The starting design was a nanobody (VHH) that sat against a largely helical face of its target, a SiaC family regulatory phosphoprotein domain-containing protein from Bacteroidota. All structures and binding outcomes described here were computed predictions rather than measurements.

Target sequence: MDTLIIQATAQTPLINLNSATGIMEIKGRSIPDDPEAFWGSVLTWFDNYMKNPSDETLVKIDLEYFNITSSKRILFLLYKLNELVDSGKKAKVEWYYRQSDEDMYEVGQDYAFMVRVPFDFREYSDNDLVVA

Starting nanobody: EVQLVESGGGLVQPGRSLTLSCAASGFKIDDYVNGWYRQAPGKQRELVAAIDGGLTDYADSVKGRFTISRDNAKNSIYLQMNSLRPEDTALYYCAIFHFSSSSGGKISFYIYWGQGTQVTVSS

Here is the predicted structure of the unmutated complex.
Amino acid sequence: MDTLIIQATAQTPLINLNSATGIMEIKGRSIPDDPEAFWGSVLTWFDNYMKNPSDETLVKIDLEYFNITSSKRILFLLYKLNELVDSGKKAKVEWYYRQSDEDMYEVGQDYAFMVRVPFDFREYSDNDLVVA
Amino acid sequence: EVQLVESGGGLVQPGRSLTLSCAASGFKIDDYVNGWYRQAPGKQRELVAAIDGGLTDYADSVKGRFTISRDNAKNSIYLQMNSLRPEDTALYYCAIFHFSSSSGGKISFYIYWGQGTQVTVSS
């Protein structure tokens, strides 16, 4: 089963989806010019992953910013993770947010309310986000 | 005023079909994610199907049997339910996910729910 790796850009996050470990990472900013094309490949990968998932799946969502179109696609991704919980697999979302970004924390809580996959909220300090 | 009105539920025999409809008013459905949820007695509410543009998603238990669609001109969302099983018995809700951004850039969303329409599958 192939790992999906998409390097981050100024407009799209790092995607690192590893079926062998069950560890999925989405990190950066999401304001894609073509949200269907970018997120479509991610969602298609998850559809294939659900055919034979790992016993434990951890999805790390570490987004500094995302726009409304990305928020819709993230919801669809989270809906797919419900399948893992419903089938008796272990699954968890780690939702990362900057200490000063109360809005990102509240958005994560809204998502957690709408889905069955459990969320673990991970606060980080502003200094931990110094980027080269 | 936002309103969602479901219709099309009823009592049917196993193996039969139903079409659920949800008429929306007060906003345009094509700007948002639209979905159908269901809740059986003693169970948690679960997503049945969702649609946004060309993107669809379905619960595993209904894949291949149910089809979500929408008609933007009628501002309506549909759920075609084929090969119905007793396990499909539930109160079916239309849902609209309203995403918004404040002037400060905060993303927030709210879910509008209909009142529900009962689907009962029994011999």

Residues are numbered sequentially along each chain, not by an antibody scheme. The binder's CDR1 and CDR2 covered target K72, R73 and F76, while its framework reached Y79 and E83. CDR3 extended over target I68 and L75 to the helix bearing D103, Y111 and M114.

The first round introduced D52F/L55R into CDR2. Binder D52 had formed a salt bridge with target R73 and touched F76, and L55 had rested against both. The pair seemed unfavorable to predicted binding and was discarded. The variant could not be placed with confidence, so its contacts were unknown, but removing an acid and adding a base beside R73 plausibly spoiled the charge match.

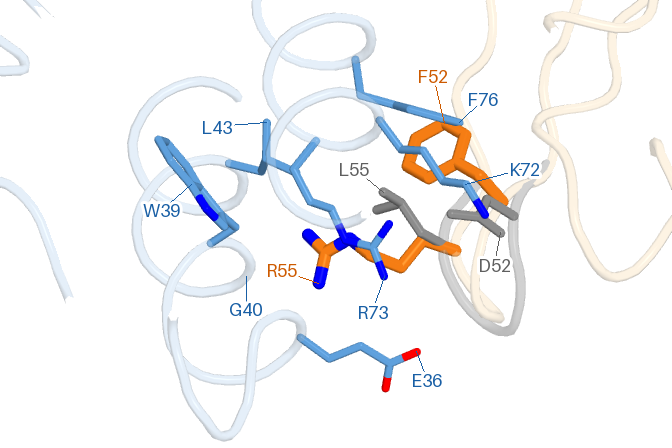
D52F/L55R laid onto the earlier pose near target R73 and F76, with old side chains gray, new ones orange and target residues blue. The close-ups each come from a single predicted structure, whose polar contacts are dashed; a bond that most other predictions lack is treated as absent in the text.

Round two tested F99Y/K106H/I107F in CDR3. F99 had touched target I68, S71 and K72, K106 had paired with target D103 and E106, and I107 had only grazed the surface around I68. Carrying these mutations, the binder was predicted to attach about as firmly, and they were not kept. F107 settled against target F66, I68, S71 and V107, but Y99 lost S71, and H106 replaced the salt bridges with a hydrogen bond to D103. Gains and losses may have cancelled.

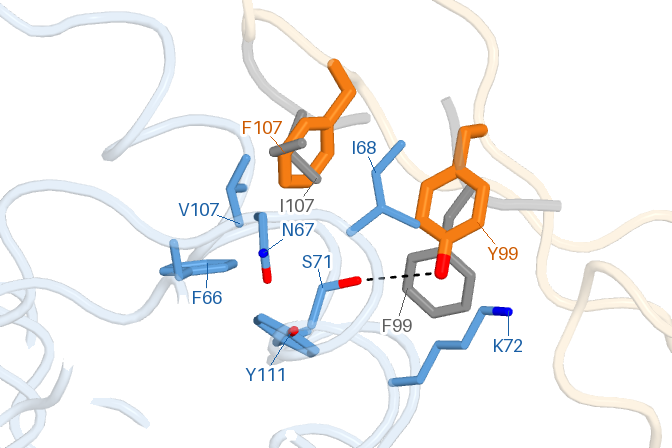
I107F and F99Y beside target F66, I68, S71 and K72.

In round three, S100T altered a CDR3 serine that only skimmed target I68. The computed outcome was no real change in binding, and serine stayed. Threonine made the same marginal contact, its extra methyl group apparently finding little to cover.

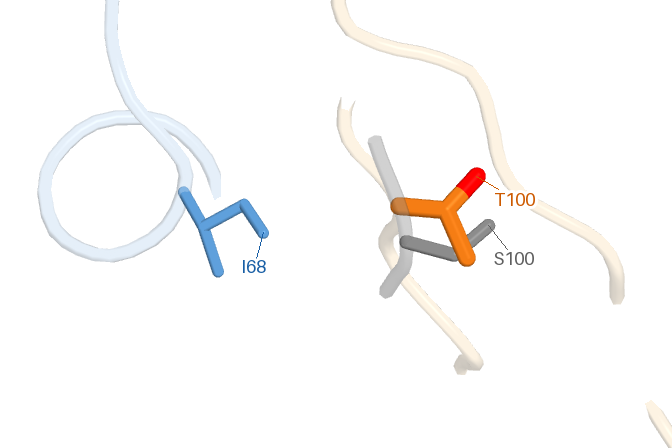
S100T beside target I68.

Round four made I111W, at a CDR3 position resting on target M114. Once it was introduced, the modelled binder became neither tighter nor weaker, so the starting design remained the running best. Tryptophan reached target F113 as well, but the wider contact evidently added little.

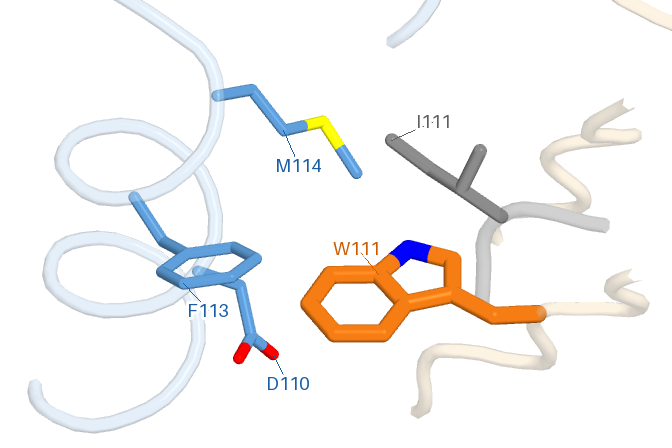
I111W near target F113 and M114.

Round five applied F109I to a CDR3 ring that had lain against target D110 and Y111. The mutation appeared favorable to predicted binding and entered the running best. I109 touched target Y111 and M114, and binder F99 gained target L75, although K106 lost its salt bridge to D103. A branched aliphatic side chain may have suited this nonpolar patch better than a ring lying against an aspartate.

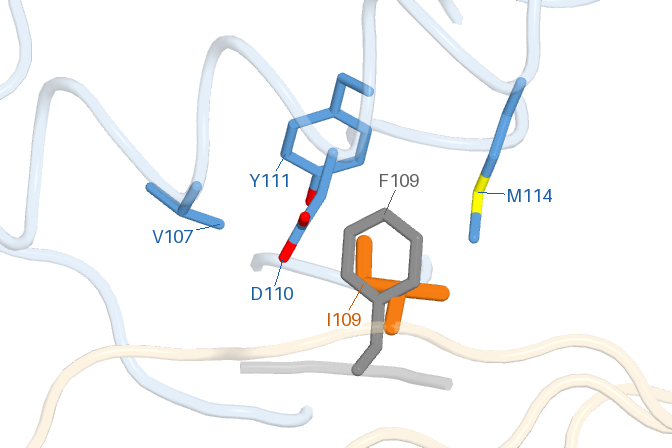
F109I among target D110, Y111 and M114.

Round six combined D52R/I109L, replacing the partner of target R73 and the isoleucine on target Y111 and M114. With both, the binder was expected to attach far less firmly, and neither was retained. No reliable pose emerged. Repulsion between the new arginine and R73 was a likely cause, though the leucine's share could not be separated.

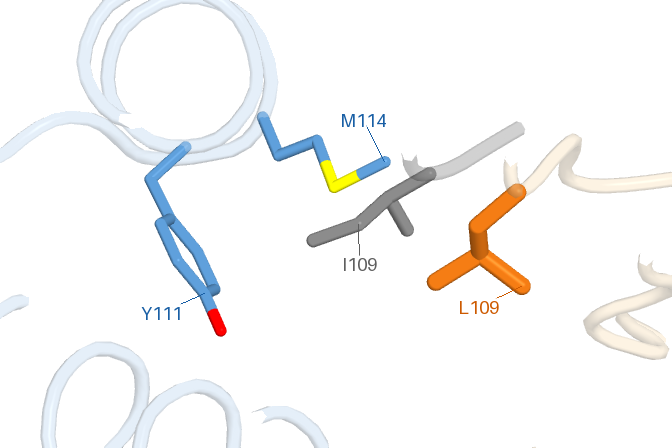
I109L laid onto the earlier pose beside target Y111 and M114.

Round seven brought L55M/F99Q/I107W. In the running best, L55 touched target L43, R73 and F76; F99 touched S71, K72 and L75; and I107 touched F66, I68, S71 and V107. The predicted outcome was a loss of binding, and the set was dropped. M55 kept the same partners, whereas Q99 exchanged target S71 and L75 for I68, and W107 lost I68. A polar amide near L75, or excess bulk at binder position 107, could have been responsible.

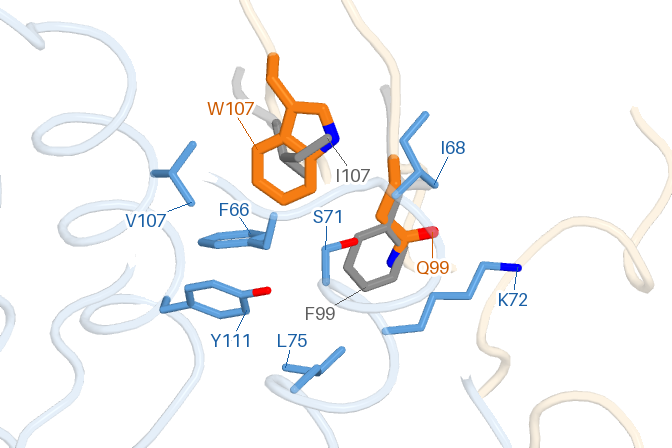
I107W and F99Q near target F66, I68, K72 and L75.

Round eight tested D57E/G104R. In CDR2, D57 had touched target F76 and paired with K80 near the acidic E83, while G104 in CDR3 had no stable contact. With these in place, the nanobody became a much tighter binder in the prediction, and both were carried forward. E57 kept the salt bridge and lay against target F76, Y79 and K80, despite nearby D47 and E83, and framework E46 gained a salt bridge to target R116. Glutamate's longer reach may have helped. R104 had no steady partner at this stage, but its contribution could not be excluded.

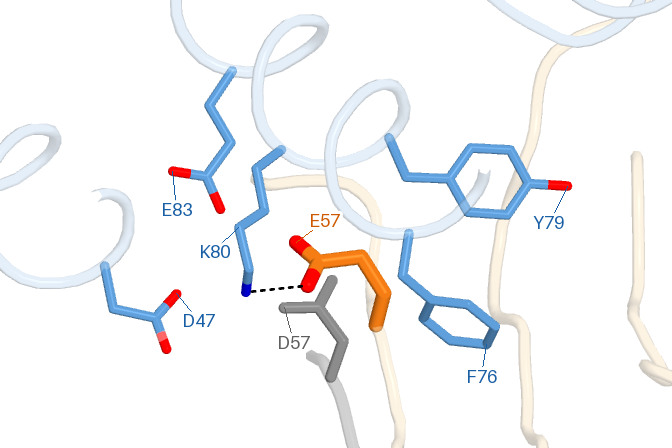
D57E with target F76, Y79, K80 and E83.

In round nine, A50E replaced a CDR2 alanine tucked against target F76 and Y79. Placed in the running best, it seemed strongly unfavorable to modelled binding and was rejected. E50 touched the same rings, probably at the cost of burying an unpaired charge. Binder Y37 also lost a hydrogen bond to the backbone of target M114, and E46 lost its bridge to R116.

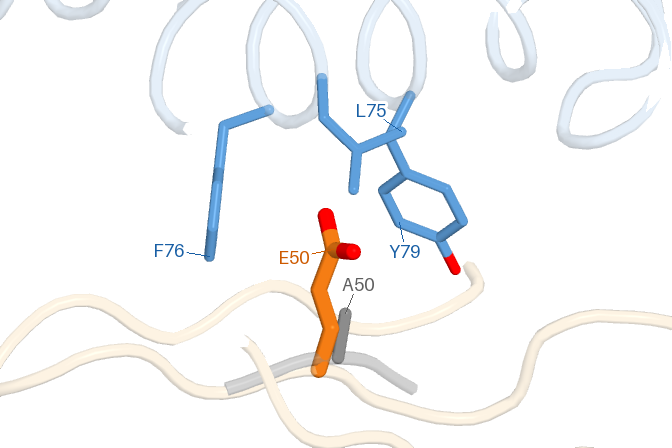
A50E against target L75, F76 and Y79.

Round ten made S100G/S101T in CDR3, where S100 brushed target I68 and S101 rested on it. The resulting binder was predicted to attach with about equal firmness and was set aside. Both positions met I68 much as before, and additions elsewhere, including a hydrogen bond from binder S102 to target D103, brought no evident benefit.

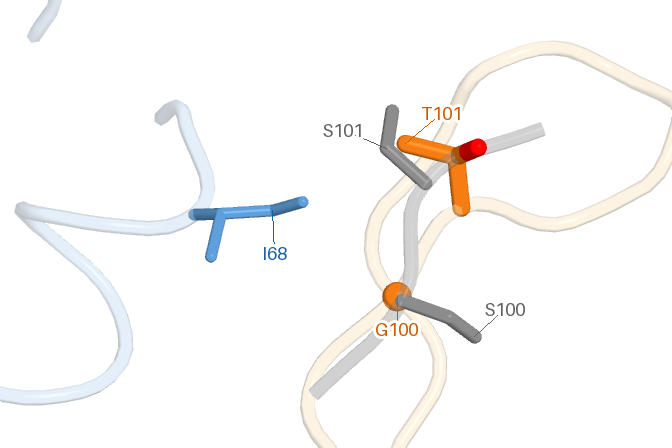
S101T and S100G beside target I68.

Round eleven returned to the serine resting on target I68 with S101Y. The computed result was a gain in binding, and tyrosine joined the running best. It covered target N67 and I68 and hydrogen-bonded to the I68 backbone, while binder G105 and K106 engaged target Y65. A large ring with a polar tip probably anchored the loop in a way serine and threonine could not.

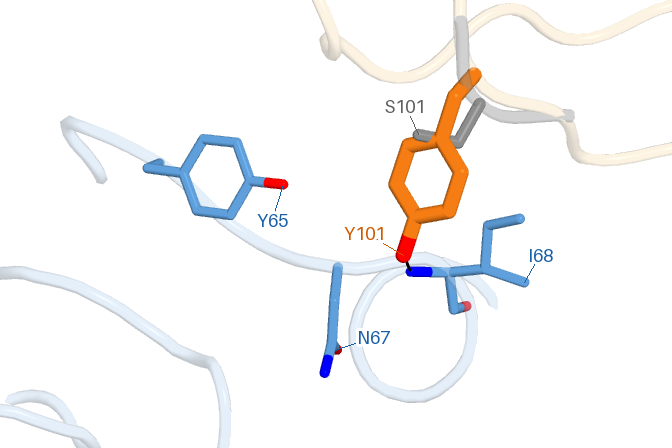
S101Y with target Y65, N67 and I68.

Round twelve introduced L55I/Y58F in CDR2. L55 had contacted target L43, R73 and F76, whereas Y58 had no lasting partner. After these changes the binder was predicted to be neither tighter nor weaker, and the running best stood. I55 lost only target L43, suggesting that this contact mattered little, and F58 remained unengaged.

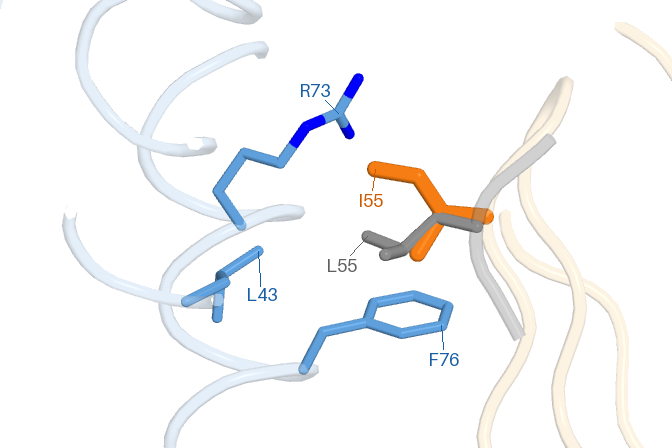
L55I near target L43, R73 and F76.

Round thirteen paired S100T/I107V. S100 had scarcely reached target I68, while I107 lay among target F66, N67, I68, S71 and V107. The pair appeared to favor predicted binding and was adopted. T100 stayed marginal, and the new valine kept every partner except target V107. Since S100T alone had been neutral in an earlier design, an easier fit of the smaller valine was plausible, but the contacts did not explain the gain.

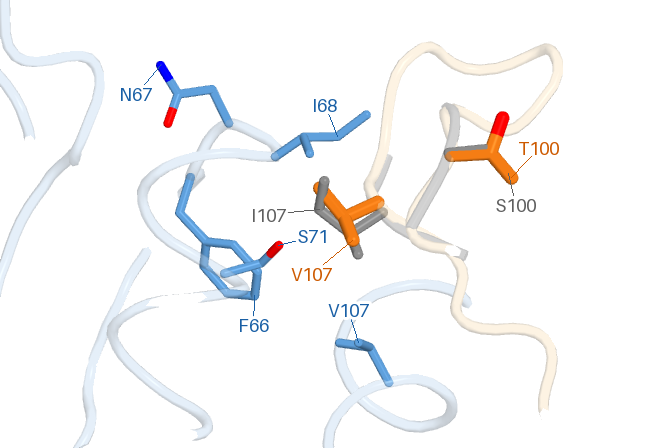
I107V and S100T near target F66, N67, I68 and S71.

Round fourteen tested F99L/G105L. F99 had spanned target I68, S71, K72 and L75, and the G105 backbone had hydrogen-bonded to target Y65. Carrying both leucines, the binder was expected to attach much less firmly, and they were discarded. L99 retained only K72, while L105 preserved the hydrogen bond. Either the lost packing or the loss of glycine's conformational freedom could have accounted for the decline.

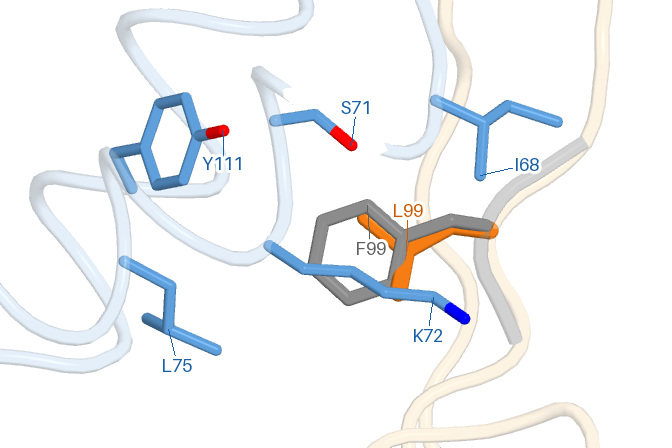
F99L beside target I68, S71, K72 and L75.

Round fifteen combined Y32K/F97I/F99M. Y32 in CDR1 had no steady contact, F97 in CDR3 lay on target L75 and M114, and F99 still spanned I68, S71, K72 and L75. The modelled outcome was a gain in binding, and all three were carried forward. K32 only grazed target K72, I97 kept L75 and M114, and M99 held S71, K72 and L75. Binder V33 also reached L75. Flexible methionine may have followed the helix better than leucine or glutamine had, though no single mutation could be credited.

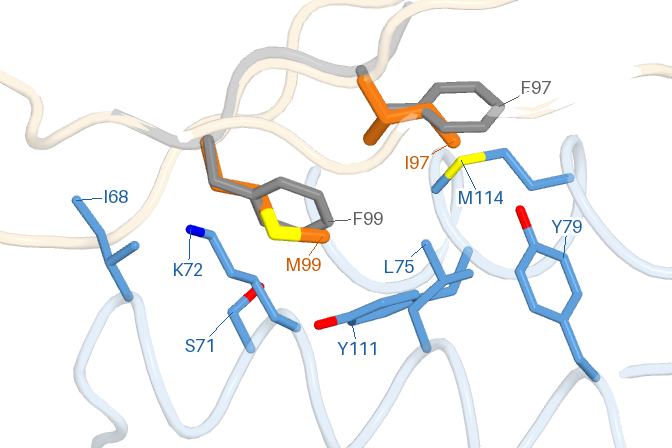
F99M and F97I among target S71, K72, L75 and M114.

Round sixteen made D31G/D52R. In CDR1, the backbone of D31 had hydrogen-bonded to target K72, and D52 still paired with target R73 beside F76. Once these were introduced, the design became a far weaker binder in the prediction, and it was dropped. G31 preserved the backbone bond, while R52 lay on target K72 and F76 with its charge close to R73. Turning attraction into repulsion was the likeliest cause, consistent with round six.

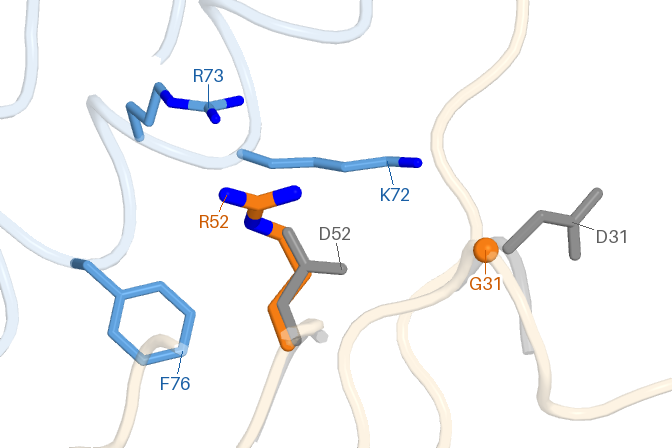
D52R and D31G near target K72, R73 and F76.

Round seventeen introduced S108G at a CDR3 position without a stable target contact. It seemed inconsequential for predicted binding and was not kept. Glycine only brushed target V107, suggesting that the position bore little of the interface.

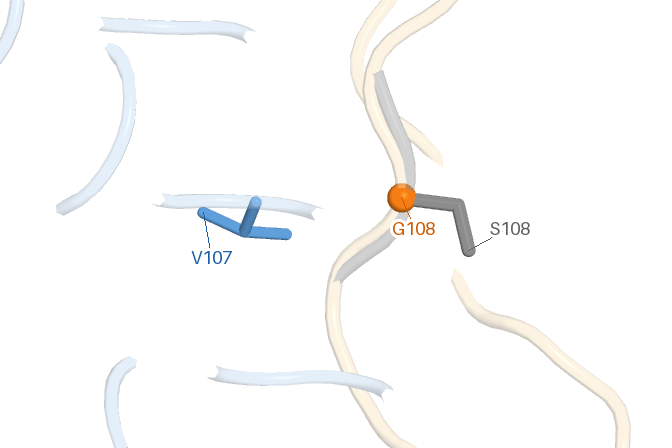
S108G beside target V107.

The best design overall was the one from round fifteen, carrying Y32K/D57E/F97I/F99M/S100T/S101Y/G104R/I107V/F109I. It was predicted to bind far better than the starting design, and its interface was modelled with confidence.

Final nanobody: EVQLVESGGGLVQPGRSLTLSCAASGFKIDDKVNGWYRQAPGKQRELVAAIDGGLTEYADSVKGRFTISRDNAKNSIYLQMNSLRPEDTALYYCAIIHMTYSSRGKVSIYIYWGQGTQVTVSS

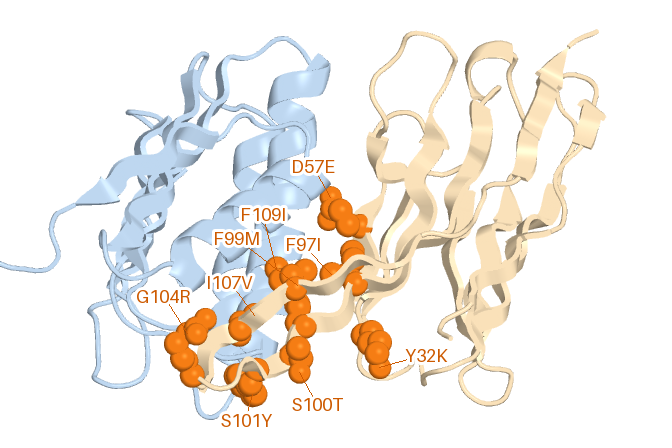
The whole final complex, with the target pale blue, the binder pale orange and the side chains that differ from the start as orange spheres.

Taken together, the predictions favored a binder that covered target L75, F76, Y79, Y111 and M114 with nonpolar side chains of modest size. Binder V33, A50, L55, I97, M99 and I109 supplied this core, with isoleucine preferred to phenylalanine at 109. Along target Y65 to I68, they favored a tyrosine at binder position 101, able both to pack and to hydrogen-bond, and less certainly a compact valine at 107 and glycine at 105.

Complementary charges surrounded the core. Acids at binder positions 52 and 57 met target R73 and K80, and in the final model binder K63, R104 and K106 paired with target E83, D103 and D101, respectively.

The clearest thing to avoid was a large, charged side chain at binder position 50. Every variant that gave up D52 also fared worse, as did those in which residue 99 lost its hold on target L75, although each carried other mutations. Larger aromatic residues at binder positions 107 and 111 brought no evident advantage, so the predictions favored close fit and matched charge over added bulk alone.